Fitting a minibinder to the ATP synthase epsilon chain

How can a small helical protein grip a surface made of strands and loops? This site on the ATP synthase epsilon chain from Thermotogota mixes nonpolar side chains with hydroxyl and charged groups. A binder has to cover the greasy parts without crowding them or burying polar groups that have no partner.

Target sequence: MSLNVSIVTPYAKVWEGEAEYLSFRTPFGEMGFLPQRAPIVAQLAVDVIEIKSKGERLLFAVHGGYILNTREKTLIVADAAERPEDIDIHRAEERVKRAEEILKVERDARKRARANAKMQRHLLRIRVYKEHTQTEHK

Starting binder, 68 residues: MKEEAKKYAEENFPKAKEFAKELGFDDYDDDYIKMMMAIIFLYILLKSGIISKEEFEKAAFELAKEAQ

Predicted complex (target, then binder):
């Protein structure tokens, strides 16, 4: 049995396919979906989503959103969702460095919160890229 | 809320159906496509600050439950 999964943003379909299993993180902890789960609506953290599809492990950097499960279909709606192969690792590393420099000197709480949020999104991109590269080389 | 999302989905359904077909969602029935559009509309409202997290989650859950 498999789940029919769609990953969308307001502007595009990012991925669609059958999944044997999917794993994601909510603000309350990590969750996994197996086929035929009861209907659920759950908030997504800024984190990795792991999908096992056709025996392959697929990773997506997901920048918040929601996952909705029906009996036969799972919909993930997010602000952005990126495949590791679409991540510009050098830009992500540069953006982390910029955010770190801002946080060293910035005192305004709102500006600090924005810099930290941007940093966490780029750290996620780096983690997803490196995890994918580690499992796919050879 | 839910009614506004359904109205949005109905108003945009011809474009949504063309888009879904172009992307390979041919196997999805009209009701699922409408639900997907309604959820996207609700998500846009949430991100714009027009509705609360609680309002989004309630309406989205009801739409998903109806799609079963």
């Amino acid at each position: 049995m498999s789940l029919n999964v769609s990953i969308v943003t307001p502007y595009a379909k990012v991925w669609e396919g059958e999944a044997e299993y999917l794993s994601f993180r909510t603000p309350f902890g990590e969750m996994g979906f197996l086929p035929q789960r009861a209907p659920i609506v759950a908030q997504l953290a800024v984190d990795v989503i792991e999908i096992k599809s056709k025996g392959e492990r697929l990773l997506f950097a997901v920048h918040g959103g929601y996952i909705l499960n029906t009996r036969e279909k799972t919909l993930i709606v997010a602000d952005a969702a990126e495949r590791p192969e679409d991540i510009d690792i050098h830009r992500a590393e540069e953006r982390v460095k910029r955010a770190e420099e801002i946080l060293k000197v910035e005192r305004d709480a709102r500006k600090r919160a924005r810099a930290n949020a941007k940093m966490q999104r780029h750290l996620l991109r780096i983690r997803v890229y490196k995890e994918h590269t580690q499992t796919e080389h050879k | 809320m839910k009614e506004e999302a359904k109205k949005y989905a109905e108003e945009n359904f011809p474009k949504a159906k063309e888009f879904a077909k172009e992307l390979g969602f041919d196997d999805y029935d009209d009701d699922y496509i409408k639900m997907m559009m309604a959820i996207i509309f609700l998500y846009i409202l949430l991100k714009s600050g027009i509705i609360s997290k609680e309002e989004f989650e309630k309406a989205a859950f009801e739409l998903a439950k109806e799609a079963q």

Every structure and outcome here comes from computation, and none is a measurement.

The binder has three helices. The end of helix 1 and the following loop lie near the target's Ser6, Lys13 and Glu16. Helix 2 runs past the target's Leu68, Leu75, Val77 and Asp79, and helix 3 past its Pro39, Val41 and Tyr66. Each step edits the parent sequence, meaning the best design so far, and is compared with it. Edits always refer to binder residues.

Step 1. What does Tyr32Phe + Glu57Val + Ala60Leu do? Result: The variant is inferior by the score and is dropped. No reliable complex is modelled, so its contacts are unknown. In the parent, Tyr32 rests on the target's Lys73, Glu57 hydrogen-bonds to the target's Tyr66, and Ala60 sits against the target's Val41. Valine cannot make that hydrogen bond, and leucine may crowd a spot that fits alanine.

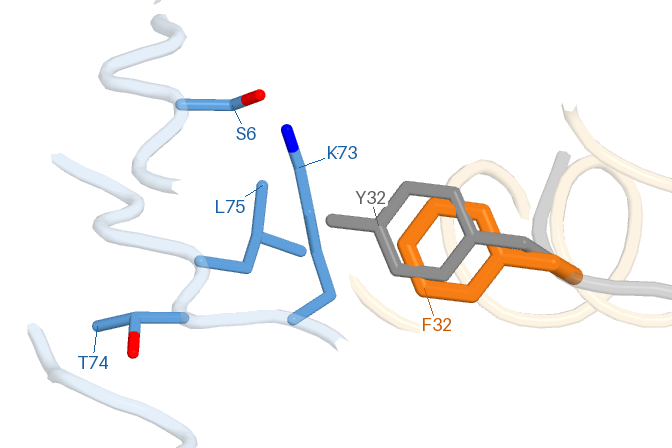
Tyr32Phe near the target's Ser6, Lys73 and Leu75, with the old side chain gray, the new one orange and target residues blue. Only one of the repeated predictions is pictured each time, with dashes for its possible hydrogen bonds; the text counts only contacts that most of the models share.

Step 2. How does Tyr32His + Leu46Ile + Glu57Lys fare? Result: These edits are expected to reduce affinity, and the parent stays. Again the binder cannot be placed with confidence. Leu46 on helix 2 and Glu57 on helix 3 both touch the target's Tyr66 in the parent. Changing the shape of one and reversing the charge of the other may unsettle that ring's surroundings, though histidine could also contribute.

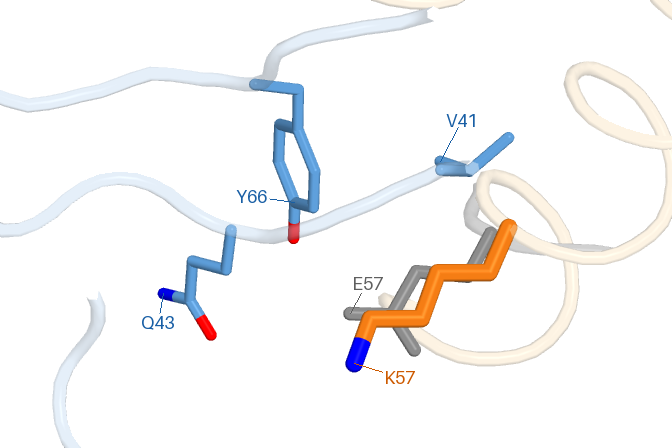
Glu57Lys beside the target's Val41, Gln43 and Tyr66.

Step 3. What follows from Tyr32Trp + Tyr43Phe + Phe61Met? Result: This design is superior by the score and becomes the parent sequence. Trp32 keeps the contact with the target's Lys73. On helix 2, Phe43 gives up tyrosine's hydrogen bonds to the target's Asp79, but still lies against Gly65, Tyr66, Val77, Ala78 and Asp79, and adds Pro10. On helix 3, Met61 keeps the target's Val41 and trades Pro39 for Ile40. Better nonpolar fit may outweigh the lost bonds, but the edits cannot be credited separately.

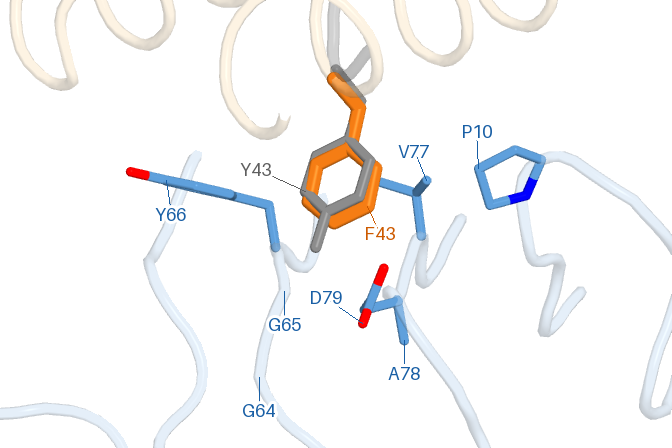
Tyr43Phe among the target's Pro10, Gly65, Tyr66, Val77, Ala78 and Asp79.

Step 4. What is the effect of Met36Tyr + Met61Asn + Gln68Leu? Result: Affinity is expected to fall, so the edits are discarded. The model gives no dependable arrangement. In the parent, Met36 covers the target's Leu75, Met61 covers Ile40 and Val41, and the terminal Gln68 touches Pro39 and has a backbone hydrogen bond with Arg71. A rigid ring at 36 and a short polar amide at 61 may be poor substitutes for flexible, greasy methionine.

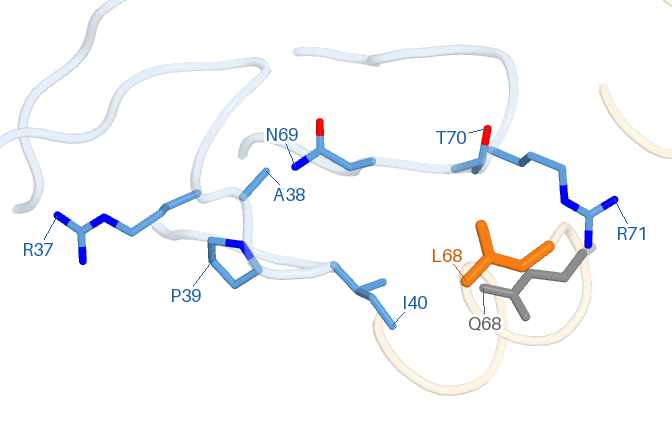
Gln68Leu near the target's Pro39, Thr70 and Arg71.

Step 5. How does helix 2 respond to Met35Tyr + Met36Val + Ile40Trp + Leu46Val? Result: The variant is far inferior by the score and is set aside. Its position on the target is uncertain. The parent's Ile40 fits against the target's Val8 and Pro10, where tryptophan may be too large. The other edits alter contacts with the target's Thr70 and Leu75 and a faint one with Tyr66. Two added valines may also weaken the helix.

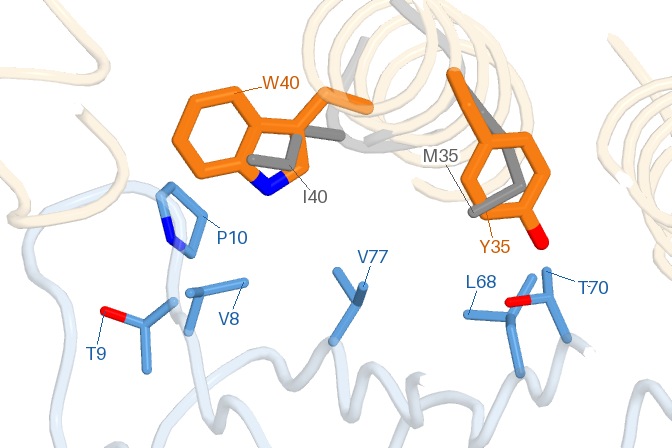
Ile40Trp + Met35Tyr near the target's Val8, Pro10, Leu68 and Thr70.

Step 6. What comes of Met35Tyr + Ile40Phe + Met61Leu? Result: A reduction in affinity is expected, and the parent is kept. Tyr35 meets the target's Thr70 as methionine does. Phe40 keeps the target's Val8 and reaches Thr9 and Val77, but leaves Pro10, as does the binder's unedited Ile44. Leu61 keeps the target's Val41 but loses Ile40. Uncovering these nonpolar residues plausibly costs more than the new contacts repay.

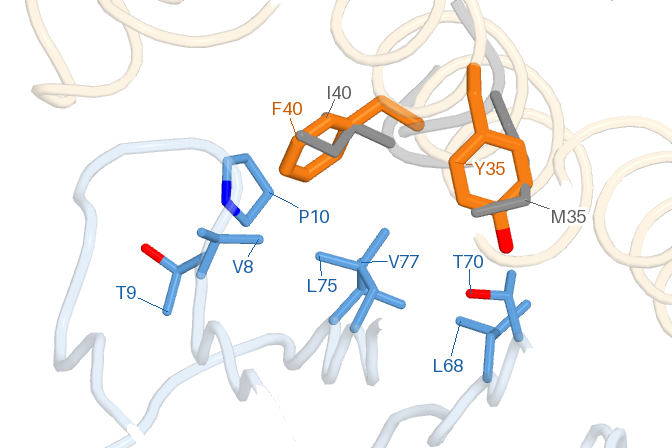
Ile40Phe + Met35Tyr near the target's Val8, Thr9, Pro10, Thr70 and Val77.

Step 7. What does Gln68Asn do alone? Result: The score is essentially unchanged, and the edit is not adopted. Glutamine contacts the target's Pro39 and has a backbone hydrogen bond with Arg71, whereas the shorter asparagine only grazes Pro39, Thr70 and Arg71. The contacts of this last residue appear to contribute little.

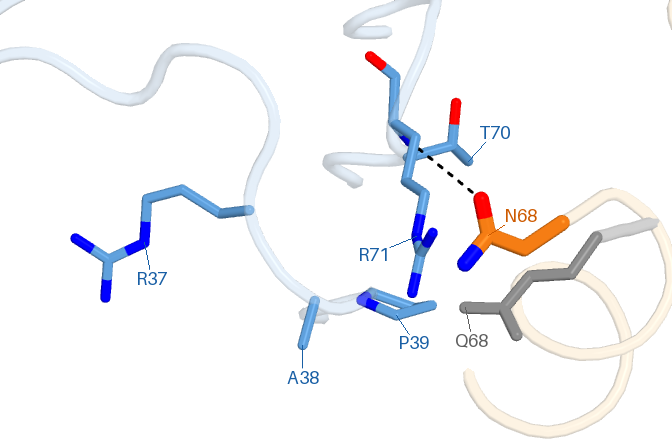
Gln68Asn beside the target's Pro39, Thr70 and Arg71.

Step 8. How does Trp32Tyr + Met35Phe + Ala64Val + Gln68Asn compare? Result: The combination is expected to enhance affinity and is carried forward. On helix 3, Ala64 scarcely reaches the target's Thr70, while Val64 nestles against Pro39, Leu68 and Thr70. Tyr32 and Phe35 keep the contacts with the target's Lys73 and Thr70, and Asn68 leaves Pro39 for Thr70 and Arg71, hydrogen-bonding to the latter's backbone. Elsewhere, the binder's Tyr28 gains packing on Glu16 and its Leu23 loses packing on Lys13. Valine filling a gap is an attractive explanation, though it is not tested alone.

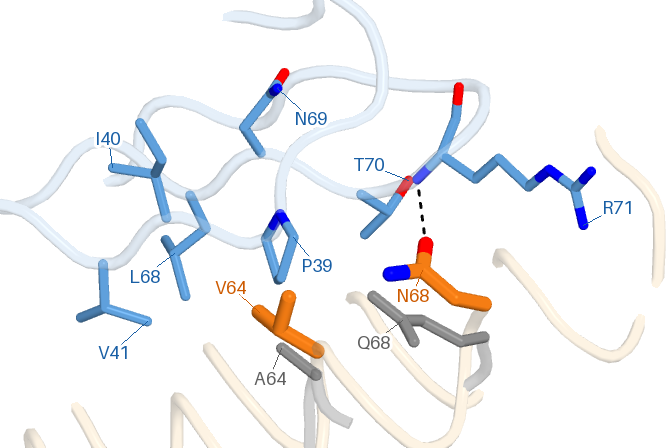
Gln68Asn + Ala64Val near the target's Pro39, Leu68, Thr70 and Arg71.

Step 9. What happens with Pro14Glu + Tyr28Leu + Asp30Pro? Result: Expected affinity stays about level, and the parent remains. Positions 14 and 30 have no lasting contact with the target before or after. In the loop, Leu28 loses tyrosine's hydrogen bonds to the target's Ser6 and Glu16, along with its packing on Glu16. Those bonds may be worth little, or the other edits may compensate. The contacts do not settle which.

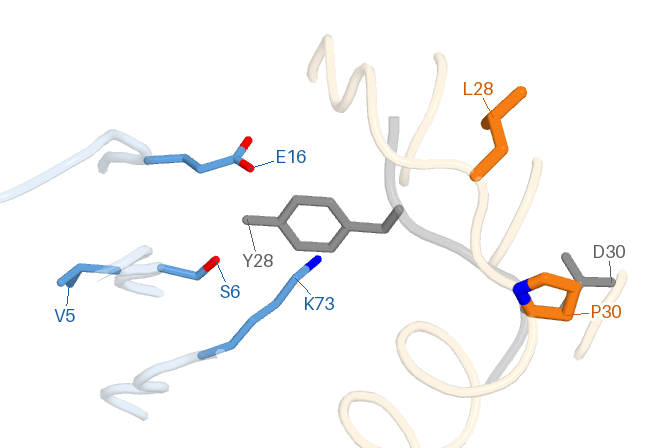
Tyr28Leu + Asp30Pro near the target's Ser6, Glu16 and Lys73.

Step 10. Where does Phe25Pro + Lys47Ala + Glu57Thr lead? Result: It is expected to reduce affinity sharply and is not kept. The loop's Phe25 lies on the target's Val8, Lys13 and Glu16, while proline only brushes Glu16. Ala47 on helix 2 loses lysine's salt bridge to the target's Asp79, and Thr57 loses glutamate's hydrogen bond and close packing with Tyr66. The binder's Leu23 regains packing on Lys13, evidently too little to offset losses across the site.

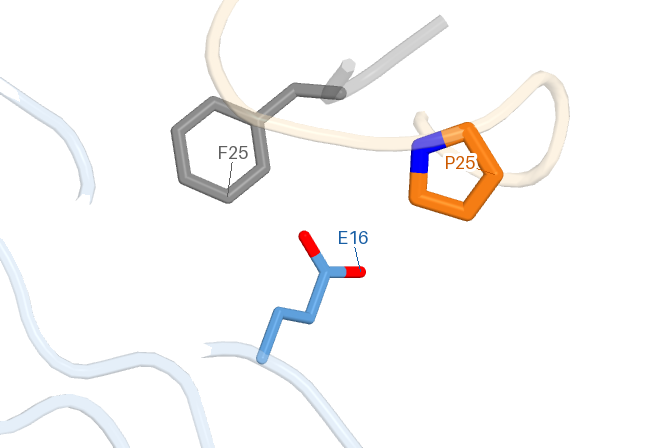
Phe25Pro near the target's Glu16, with the old binder laid onto the new pose.

Step 11. What does Phe43His + Ile44Arg + Glu55Asp + Met61Lys change? Result: By the score this variant is inferior, so the parent stands. His43 hydrogen-bonds to the target's Asp79 and keeps Val77, but loses Pro10, Gly65, Tyr66 and Ala78. Arg44 swaps packing on the target's Pro10 for a hydrogen bond to its backbone. Lys61 retains only Val41, the binder's Val64 leaves Thr70, and position 55 stays clear of the target. New hydrogen bonds seem a poor exchange for broad nonpolar contact here.

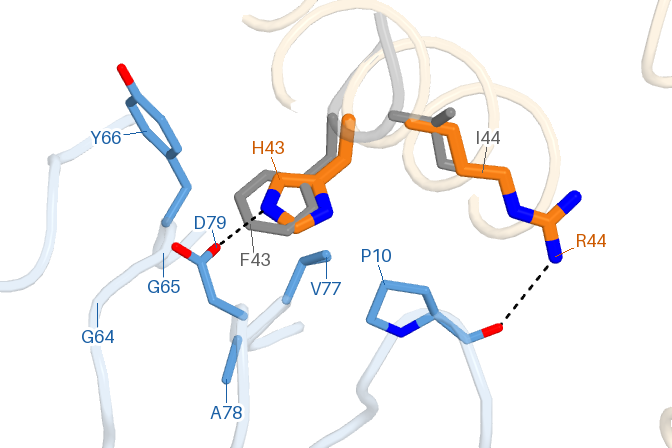
Phe43His + Ile44Arg near the target's Pro10, Tyr66, Val77 and Asp79.

Step 12. How does the design take Ile39Phe + Phe56Tyr + Lys65Phe? Result: It comes out far inferior by the score and is dropped. No trustworthy complex emerges. The parent's Ile39, on helix 2, fits among the target's Leu68, Leu75 and Val77, where a ring may lack room. Phe56, on helix 3, rests against the target's Tyr66, and an added hydroxyl might find no partner. Lys65 has only a glancing contact with the target's Pro39 to lose.

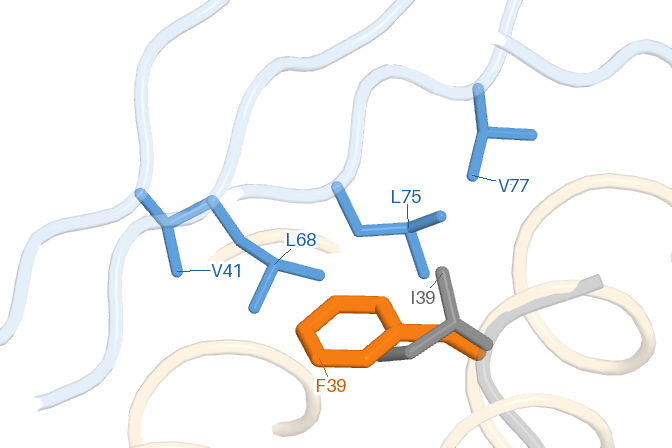
Ile39Phe among the target's Val41, Leu68, Leu75 and Val77.

Step 13. What results from Tyr28Asp + Phe56Ser + Glu57Phe? Result: A large loss of affinity is expected, and the edits are abandoned. Without a reliable pose, the reasons are inferred from the parent. Ser56 removes a ring from beside the target's Tyr66, and Phe57 cannot hydrogen-bond to its hydroxyl. Asp28 may also be repelled by the target's Glu16, a problem that leucine in step 9 does not have.

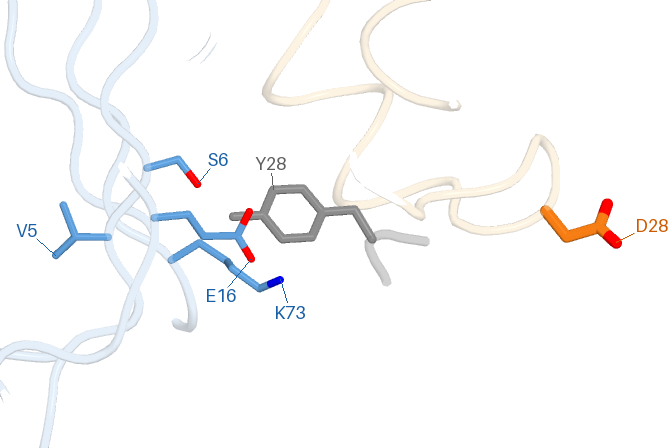
Tyr28Asp near the target's Ser6, Glu16 and Lys73, with the variant laid onto the earlier design's pose.

Step 14. What about Phe43Arg + Lys47Asn + Phe56Leu + Ala67Gln? Result: The score marks this variant as far inferior, leaving the parent in place. Its binding arrangement is unresolved. Arg43 puts a charge where phenylalanine covers a largely nonpolar patch, Asn47 cannot form the salt bridge to the target's Asp79, and Leu56 removes a ring next to Tyr66. Any of these might matter more than replacing Ala67, which hardly meets the target's Thr70.

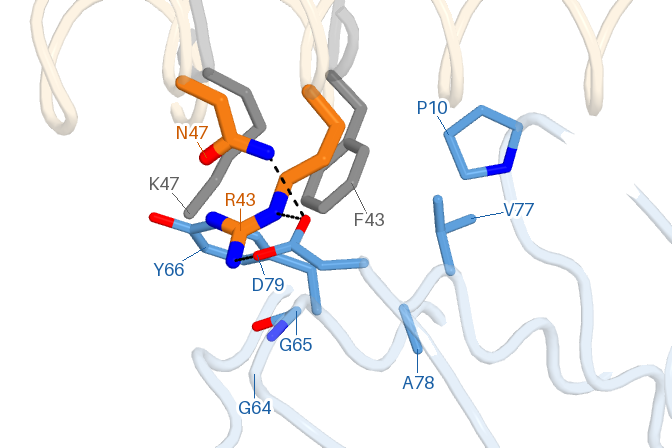
Phe43Arg + Lys47Asn near the target's Tyr66, Val77 and Asp79.

Step 15. How does Phe19Tyr + Met36Ile + Ala67Met perform? Result: Enhanced affinity is expected, and this becomes the parent sequence. Near the end of helix 3, Met67 settles onto the target's Thr70, which alanine barely reaches. Tyr19 on helix 1 only skims the target's Tyr11, as phenylalanine does, and Ile36 touches Leu75 more lightly than methionine. The added packing at 67 may help, but the contacts explain the gain only partly.

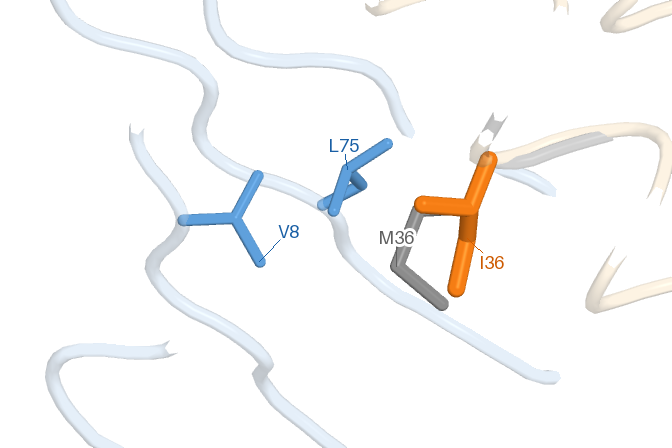
Met36Ile beside the target's Val8 and Leu75.

Step 16. What does Phe25Leu do alone? Result: The edit is superior by the score and is retained. In this parent, Phe25 touches the target's Ser6, Val8 and Lys13, while leucine keeps only Lys13. Its neighbours gain, however. The binder's Leu23 forms a backbone-to-backbone hydrogen bond with Lys13, Tyr28 packs against Lys13, and Tyr32 hydrogen-bonds to Ser6. The smaller side chain probably lets this stretch seat better on the target's strands.

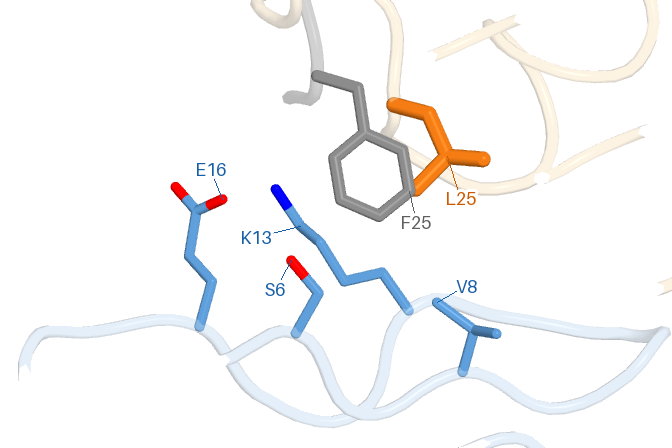
Phe25Leu near the target's Ser6, Val8, Lys13 and Glu16.

Step 17. What is the outcome of Tyr28Gln + Ile39Val + Ile40Trp + Val64Ser? Result: Affinity is expected to drop steeply, so the parent is unchanged. The complex cannot be modelled confidently. Val39 and Ser64 offer less nonpolar surface around the target's Leu68, while Trp40 again brings bulk to Val8 and Pro10. Gln28 removes the ring lying on the target's Lys13 and Glu16. Both gaps and crowding are possible causes.

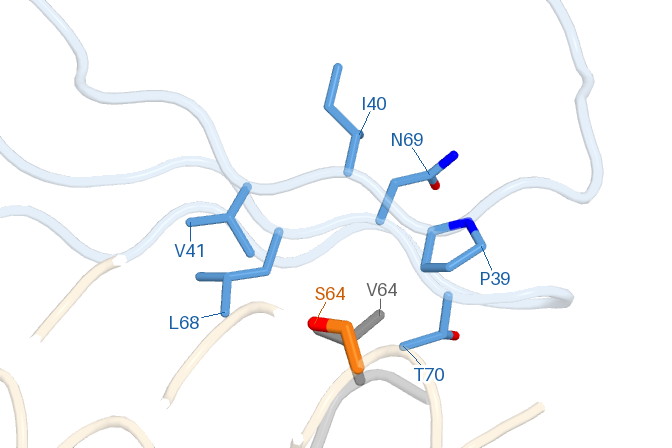
Val64Ser near the target's Pro39, Leu68 and Thr70.

Step 18. How does Leu23Ile + Leu45Ala + Ser48Lys compare? Result: The variant is roughly equal by the score and is not adopted. At the end of helix 1, Ile23 preserves leucine's packing on the target's Tyr11 and Ala12 and its backbone hydrogen bond with Lys13. Positions 45 and 48 on helix 2 make no persistent target contact in either design, which fits the lack of change.

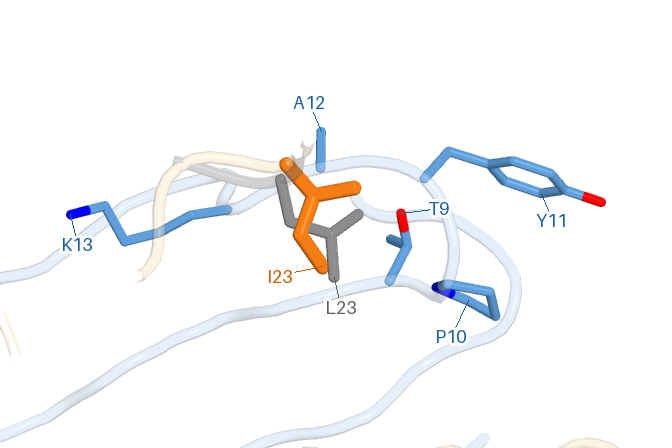
Leu23Ile beside the target's Tyr11, Ala12 and Lys13.

The best design overall comes from step 16. It is far superior to the start by the score, and its predicted interface is confident. Its net edits are Phe19Tyr + Phe25Leu + Met35Phe + Met36Ile + Tyr43Phe + Phe61Met + Ala64Val + Ala67Met + Gln68Asn.

Final sequence: MKEEAKKYAEENFPKAKEYAKELGLDDYDDDYIKFIMAIIFLFILLKSGIISKEEFEKAAMELVKEMN

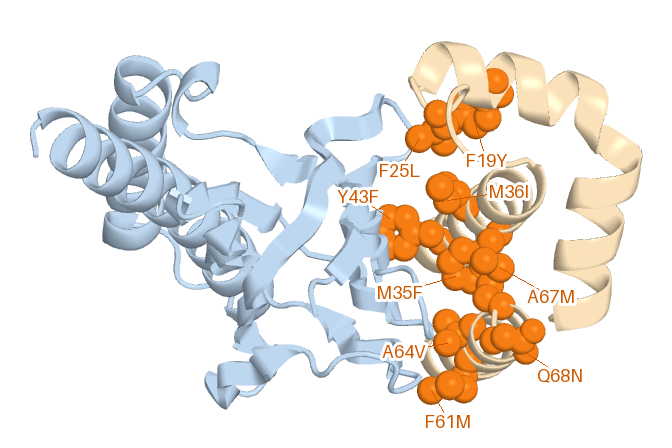
The whole final complex, with the target pale blue, the binder pale orange and side chains that differ from the start as orange spheres.

What does this target want from a binder? The predictions favor a closely fitted nonpolar face. On binder helix 2, that means isoleucine at 39 against the target's Leu68, Leu75 and Val77, isoleucine at 40 against Val8 and Pro10, and phenylalanine at 43 over Tyr66 and Val77. On helix 3, it means phenylalanine at 56 beside the target's Tyr66, methionine at 61 over Pro39, Ile40 and Val41, and valine at 64 and methionine at 67 around Thr70.

The predictions also favor keeping the binder's Lys47 paired with the target's Asp79, and its Glu57 with Tyr66. Leucine is preferred to phenylalanine at binder position 25, where it lets the neighbouring backbone pair with the target's Lys13. Positions 23 and 68 appear to tolerate conservative changes.

The changes to avoid, on these predictions, are rings at 39 or 40, polar or charged side chains at 43, 61 or 64, and replacement of Lys47, Phe56 or Glu57. All of these appear only in combined edits, so the advice on each position is an inference.